The target is a HemN C-terminal domain-containing protein from unclassified Candidatus Omnitrophota.

Target sequence: MNPELRSRLASAANDAQTREVITFFFRDHPQGASFDGLKEMLFLHDAFEETQMTELVDQGILIFDGKRYKLAPTARQILDRDATILMDEFLRE

Starting antibody Fv, numbered sequentially along each chain: VH: QVQLQESGPGLVKPSETLSLTCTVSGGSISSGNYAWTWIRQSPGKGLEWIGHIQSDGSTYYNPSLKSRLTISIDTSKTQFSLKLSSVTAADTAIYYCVRIRSVSGTSIWGQGTMVTVSS VL: DIQMTQSPSSLSASVGDRVTITCQASQDVYRRLNWYQQKPGKAPKLLIYDATNLHTGVPSRFSGSGSGTDFTFTISSLQPEDIATYFCQHLLKSTSAFGGGTKVEIK

Folding the sequences together gives this model.
Amino acid sequence: MNPELRSRLASAANDAQTREVITFFFRDHPQGASFDGLKEMLFLHDAFEETQMTELVDQGILIFDGKRYKLAPTARQILDRDATILMDEFLRE
Amino acid sequence: QVQLQESGPGLVKPSETLSLTCTVSGGSISSGNYAWTWIRQSPGKGLEWIGHIQSDGSTYYNPSLKSRLTISIDTSKTQFSLKLSSVTAADTAIYYCVRIRSVSGTSIWGQGTMVTVSS
Amino acid sequence: DIQMTQSPSSLSASVGDRVTITCQASQDVYRRLNWYQQKPGKAPKLLIYDATNLHTGVPSRFSGSGSGTDFTFTISSLQPEDIATYFCQHLLKSTSAFGGGTKVEIK
């Protein structure tokens, strides 16, 4: 379970916009956000659709409470131990 | 480090098109998630967001300027540009190009270029 | 289109005073609000990003708070070099706007 989730998390982080979403929930906004709020805050490309968020939920990376997406607790535990999965680009500003 | 520099004519005649280019050095314009932004400042209106473009070509414009405005990006030249048609004296301002990083909202500003609309 | 109302438009205070400037957005801008300092003849300088975060090299006497629609910028102890005009800016993918500015002077 943990190794499979780690693999899915690493694979998801290969996409730049998905990586930014996961990083945002991990580092900056653990309380989550709606999809519309997330698109506006992170300037997600127009081609980034909400189905990509629901896929992350299906993979166990995110959870959705009916209003907000946020990082799943199990995915957070993996990133707490090894955040290099996400690369550290946001700290360079 | 990343630097932005505005270039273009400082004087434009009324009814003509204002055309500016921002040259980005020390970084890529095709990677990362940034808004490549134009902002202007005049004594009458203060700081005014004109619009921005992202590397995927998506654009968002200030509604007050939208009908006269084109922002474009040229990733091969590491440049983005502003065209504002049918200018009047109200378009006289200092024009800035600005890179906004989407995740943090942090900004890098060019030095600004004065554009005067006068006959 | 999201309007920013910044107040006051100007203020005068003594060295050492606490200075407070507010911005109100007409719609939710989440925490996507920046504060800038501008001195004559220069581009705006970023002080605070994402409502509360100090930009690199900015003195700790500057702070920001708020989220949603109501935002506050504070200089805890005004210094002579803080004479400037201050602006807020909200930043969303679809729109952005600046407050009208606050000119800060020393008495």

Every structure and every effect on binding described here is a computed prediction, not a measurement.

The first variant puts glutamine in place of VH Ser55 and asparagine in place of VH Ser102, which is expected to reduce affinity greatly. In the starting design, our reference, Ser55 only grazes target His45, while Ser102 hydrogen-bonds to the target Leu42 backbone and lies against Leu42 and Phe43. The variant has no reliable pose. Crowding at 102 is plausible, but either mutation could be responsible.

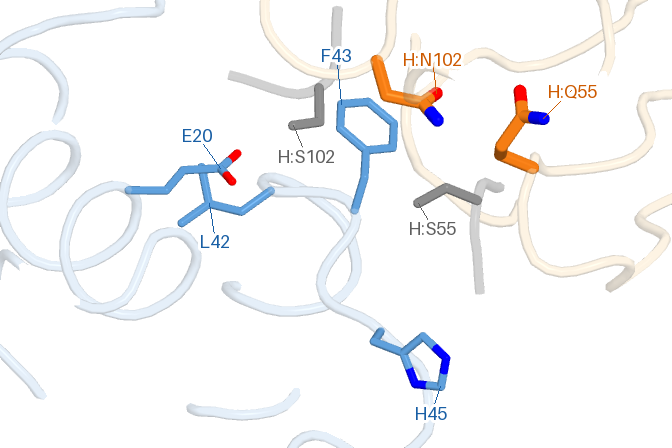
Asparagine for VH Ser102 and glutamine for VH Ser55 near target Leu42, Phe43 and His45, with old side chains gray, new ones orange and target residues blue. Dashes in these pictures mark polar contacts in a single prediction; the text follows the consensus of the predictions, so the two can differ.

With phenylalanine in place of VH Asn33 and leucine in place of VH Asp56, affinity is expected to fall. Asn33 hydrogen-bonds to target Glu20 and the backbone of Leu42 and Phe43. The ring rests on target Gln17 and Glu20 but cannot make those bonds, a likely cost. Leucine preserves the contact with target His45.

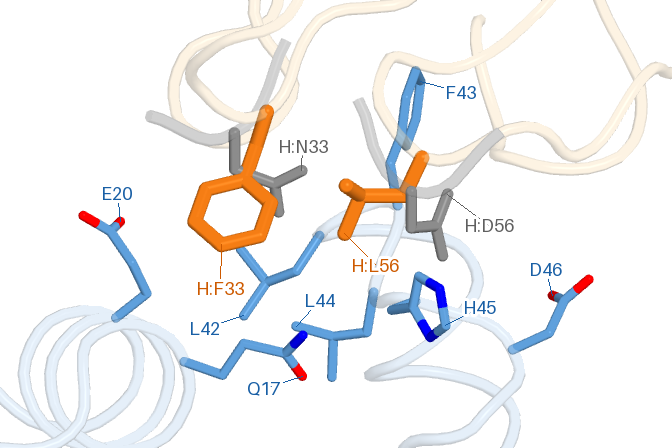
Phenylalanine for VH Asn33 and leucine for VH Asp56, with target Gln17, Glu20, Phe43 and His45.

Glutamine in place of VL Tyr30, together with glutamate in place of VL Ser94, is expected to reduce affinity sharply. Tyr30 covers target Gly37 and Met41, and Ser94 hydrogen-bonds to target Glu40. No dependable pose emerges, perhaps because the aromatic cover is gone or because two carboxylates would meet.

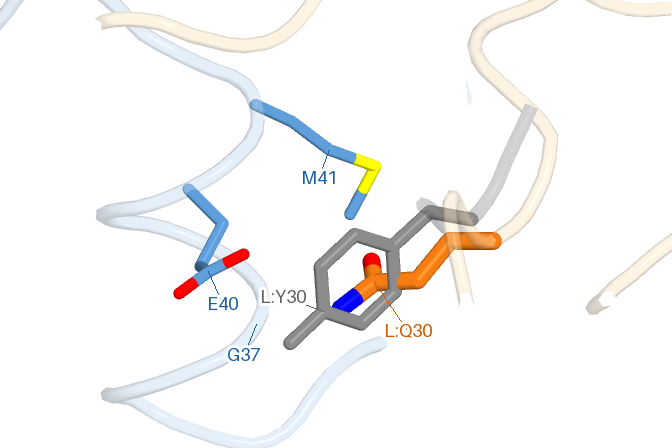
Glutamine for VL Tyr30, with target Gly37, Glu40 and Met41.

Glycine in place of VH Ala35 and phenylalanine in place of VL Leu92 are expected to reduce affinity greatly. Ala35 touches target Phe43, and Leu92 sits against target Glu40. One mutation removes a methyl group and the other adds bulk, but the pose is too uncertain to tell which matters.

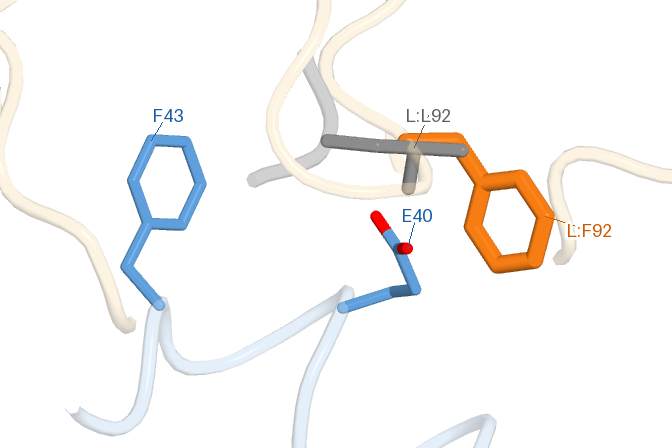
Phenylalanine for VL Leu92, overlaid on the reference pose near target Glu40 and Phe43.

Serine in place of VH Tyr60 with histidine in place of VL Lys93 is expected to reduce affinity. Both original residues reach target Asp46, tyrosine by a hydrogen bond and lysine by a salt bridge. Histidine keeps the main-chain bonds to target Glu40 but loses the bond to the Leu44 backbone. Neither shorter side chain engages Asp46, which probably contributes.

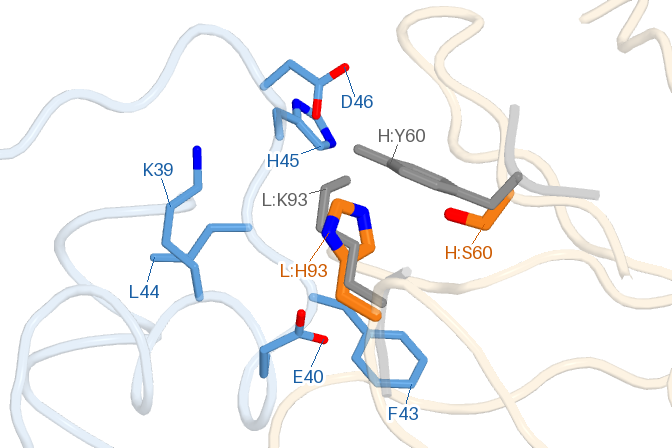
Histidine for VL Lys93 and serine for VH Tyr60, with target Glu40, Leu44 and Asp46.

A large drop in affinity is expected from aspartate in place of VH Gln54 and histidine in place of VL Leu91. Gln54 lies on target Phe43 and hydrogen-bonds to its backbone, while Leu91 just brushes that residue. Aspartate is shorter and lacks glutamine's hydrogen-bond donor, though with no trustworthy pose this explanation is tentative.

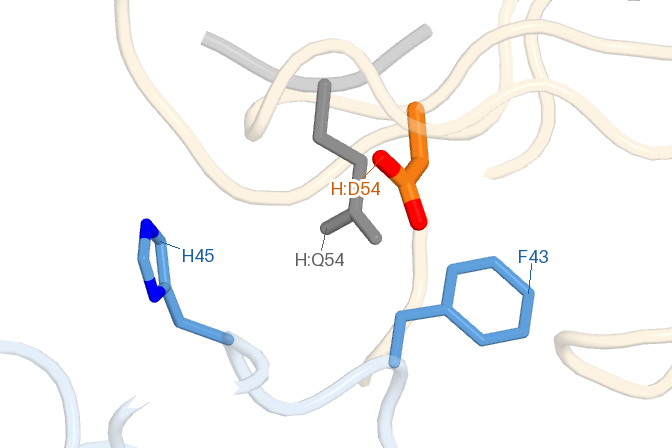
Aspartate for VH Gln54, with target Phe43 and His45.

Leucine in place of VH Ser28 and lysine in place of VH Ser58 are expected to enhance affinity. Ser58 scarcely reaches target Asp46, whereas the long, positive lysine forms a salt bridge with it. Position 28 has no stable contact before or after. The pose also shifts: VH Asn33 trades its bonds to the target backbone for one to Gln17, and VH Ile100 meets target Phe43. The salt bridge is a plausible cause, though not an isolated one. Both mutations enter the reference.

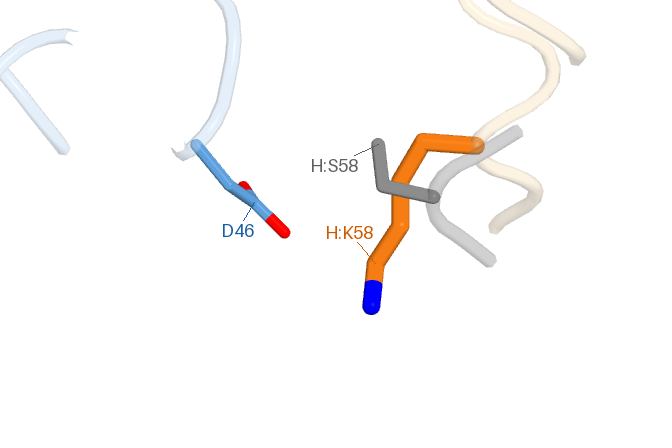
Lysine for VH Ser58, with target Asp46.

Tryptophan in place of both VH Arg101 and VL Tyr30 is expected to reduce affinity substantially. Arg101 only skims target Phe43, while Trp101 contacts target Arg27, Glu89 and Glu93. Trp30 still covers target Gly37, Glu40 and Met41 but lacks the tyrosine's hydrogen bond to Glu40. VH Val103 also loses its backbone bond to target Glu20. Added contact evidently need not mean a better fit.

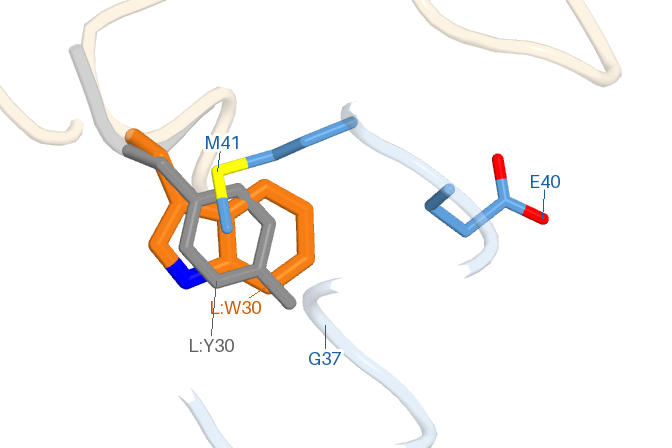
Tryptophan for VL Tyr30, with target Gly37, Glu40 and Met41.

On its own, isoleucine in place of VL Arg32 is expected to reduce affinity greatly. Both residues lie against target Met41, but only arginine hydrogen-bonds to its backbone. VH Ile100 also loses contact with target Phe43, and VH Ser102 its bond there. This suggests that arginine anchors the pose in a way hydrophobic contact cannot.

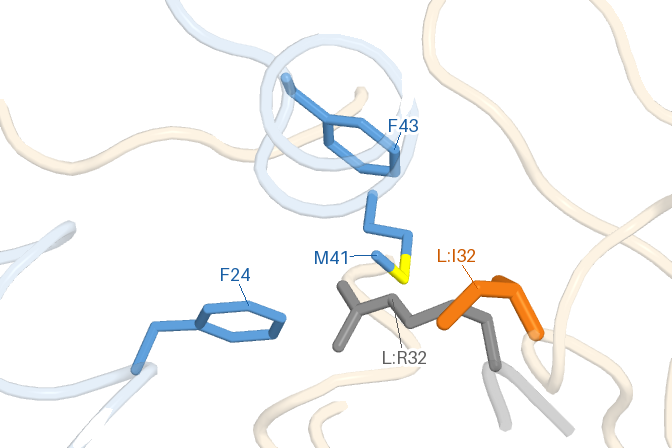
Isoleucine for VL Arg32, with target Phe24, Met41 and Phe43.

Affinity is expected to decline with proline in place of VH Val103 and glutamate in place of VL Arg31. Proline keeps valine's contacts with target Glu20, Thr23 and Phe24, but has no backbone NH to donate to Glu20. Glutamate exchanges a bond to the target Asp28 backbone for a salt bridge with target Arg68, apparently too little compensation.

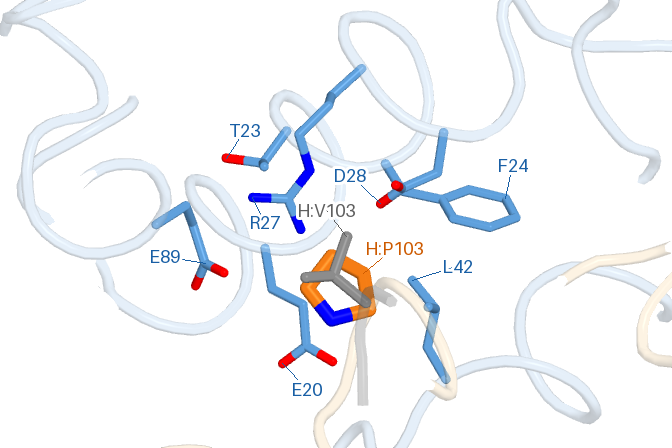
Proline for VH Val103, with target Glu20, Thr23 and Phe24.

Phenylalanine in place of VL Leu91, paired with lysine in place of VL Ser94, is expected to enhance affinity. Position 91 only brushes target Phe43 either way, and position 94 has no lasting contact before or after. VH Asn33 regains its bond to the Phe43 backbone, but the mutated residues' own contacts do not explain the gain. Both mutations are carried forward.

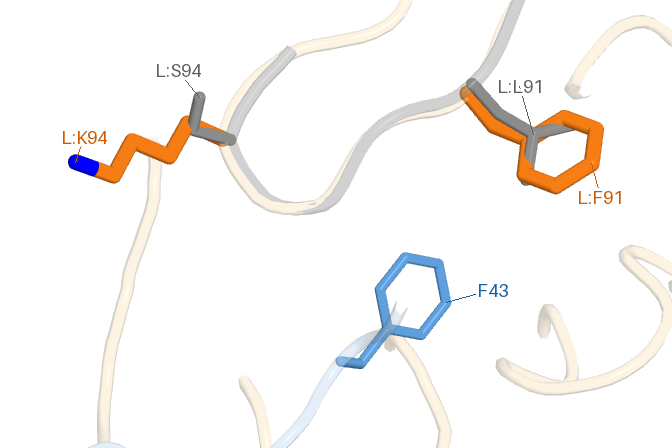
Phenylalanine for VL Leu91 and lysine for VL Ser94, with target Phe43.

Serine in place of VH Lys58 and isoleucine in place of VL Lys93 are expected to reduce affinity severely. Both lysines form salt bridges with target Asp46, and Lys93 also bonds to the target Leu44 backbone. Neither replacement can supply that charge, which may be why no credible pose remains.

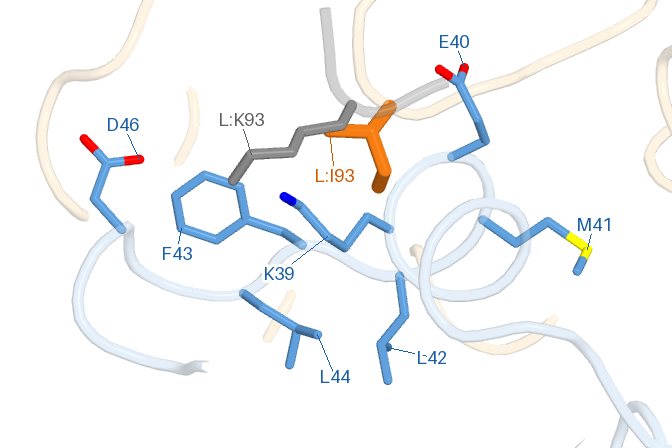
Isoleucine for VL Lys93, with target Glu40, Phe43, Leu44 and Asp46.

Valine in place of VL Leu33 is expected to leave affinity about the same. Neither residue makes steady contact with the target, so a conservative change plausibly matters little. The reference keeps leucine.

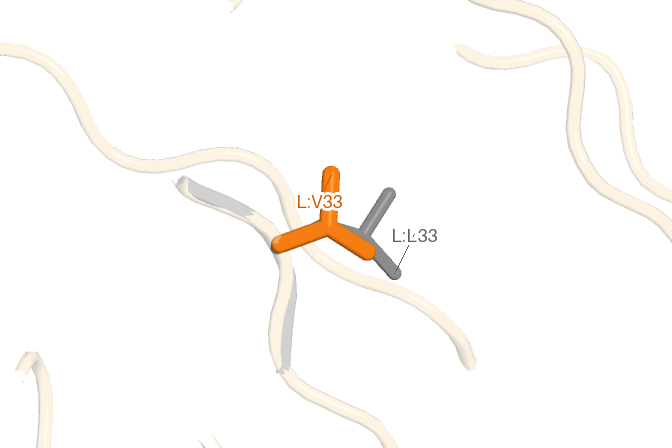
Valine for VL Leu33, with no target residue close enough to draw.

Glycine in place of VH Arg101 is expected to reduce affinity. It removes a positive charge near target Arg27, and VH Ser104 gains bonds to target Arg27 and Asp28. However, VH Asn33 loses its bonds to target Gln17 and Phe43, and VH Ser55 its bond to target His45. Arginine may help hold the loops in position despite the nearby like charge.

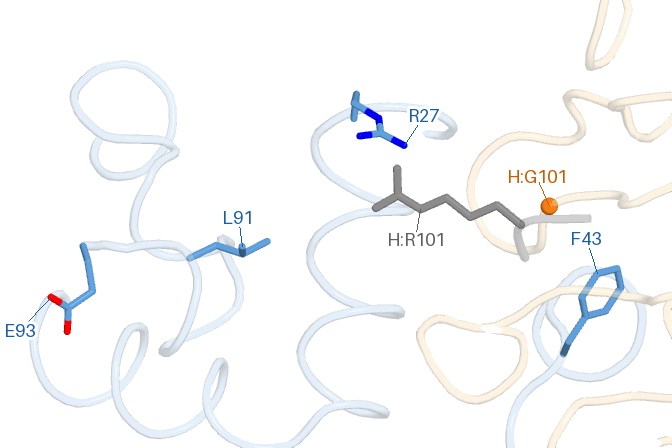
Glycine for VH Arg101, with target Arg27 and Phe43.

Aspartate in place of VH Arg101 with glycine in place of VL Leu92 is expected to reduce affinity greatly. Aspartate might complement target Arg27, but Glu93 is also nearby. Glycine gives up light contact with target Glu40, Met41 and Phe43. The pose is unreliable, so the two effects cannot be separated.

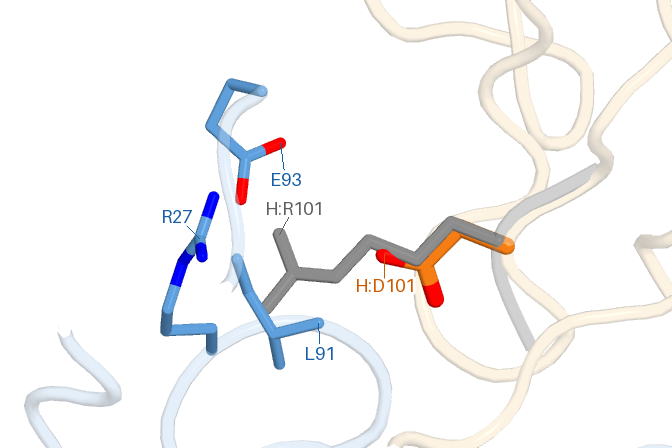
Aspartate for VH Arg101, overlaid on the reference pose near target Arg27, Leu91 and Glu93.

Little change in affinity is expected from serine in place of VH Gly32. A glancing contact with target Leu91 becomes one with target Asp88, and VH Leu28 loses touch with target Phe90. These contacts seem peripheral, and glycine stays.

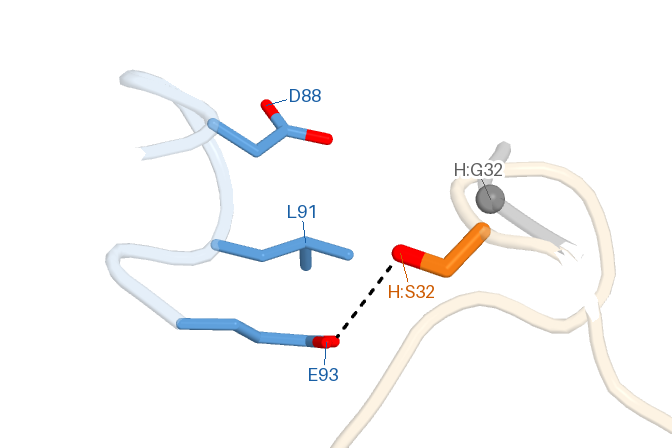
Serine for VH Gly32, with target Asp88 and Leu91.

Serine in place of VH Val103 is expected to enhance affinity. It keeps the backbone bond to target Glu20 and the contact with Phe24, gives up Thr23, and adds a hydroxyl bond to Glu20. VH Arg101 and Ser102 also close in on Glu20, while VL Lys93 loses its salt bridge to target Asp46. A small donor appears to suit this carboxylate better than valine does, and the mutation is kept.

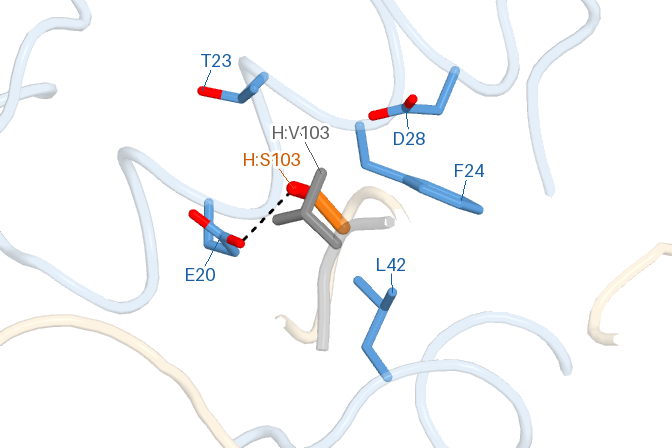
Serine for VH Val103, with target Glu20, Thr23 and Phe24.

This is the best design overall, carrying VH Leu28, Lys58 and Ser103 and VL Phe91 and Lys94. Its pose is confidently predicted, and its expected affinity is far above that of the start.

Final sequences: VH: QVQLQESGPGLVKPSETLSLTCTVSGGLISSGNYAWTWIRQSPGKGLEWIGHIQSDGKTYYNPSLKSRLTISIDTSKTQFSLKLSSVTAADTAIYYCVRIRSSSGTSIWGQGTMVTVSS VL: DIQMTQSPSSLSASVGDRVTITCQASQDVYRRLNWYQQKPGKAPKLLIYDATNLHTGVPSRFSGSGSGTDFTFTISSLQPEDIATYFCQHFLKKTSAFGGGTKVEIK

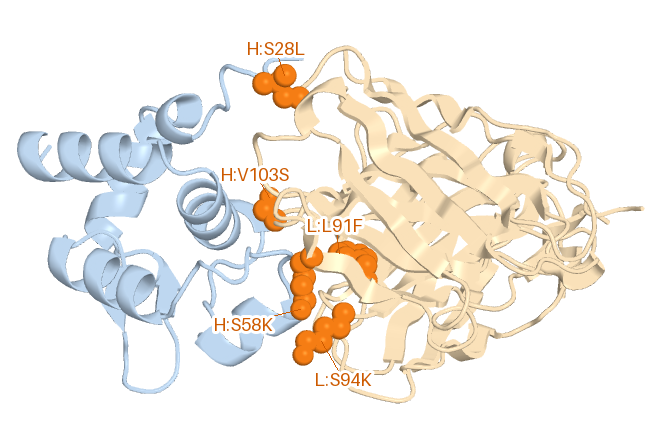
The final complex, with the target pale blue, the binder pale orange and side chains that differ from the start as orange spheres.

The predictions favor a binder that grips the target from Glu40 to Asp46 and also engages Glu20. Target Phe43 is surrounded by VH Ala35 and Ile100, with VH Asn33, Gln54 and Ser102 supplying small or amide side chains that bond to its backbone. Target Met41 calls for a donor that can reach its backbone, as VL Arg32 does, while VL Tyr30 and Lys93 hold Glu40. The acidic sites favor donors and positive charge: VH Lys58 at Asp46, and VH Ser103 and Arg101 at Glu20.

The predictions disfavor trading these hydrogen bonds for purely hydrophobic contact, stripping Asp46 of its partners, or replacing VH Arg101 merely because a like charge is close. The evidence is cleanest at VL 32, VH 101 and VH 103, where single mutations isolate the effect, and more tentative wherever mutations came in pairs.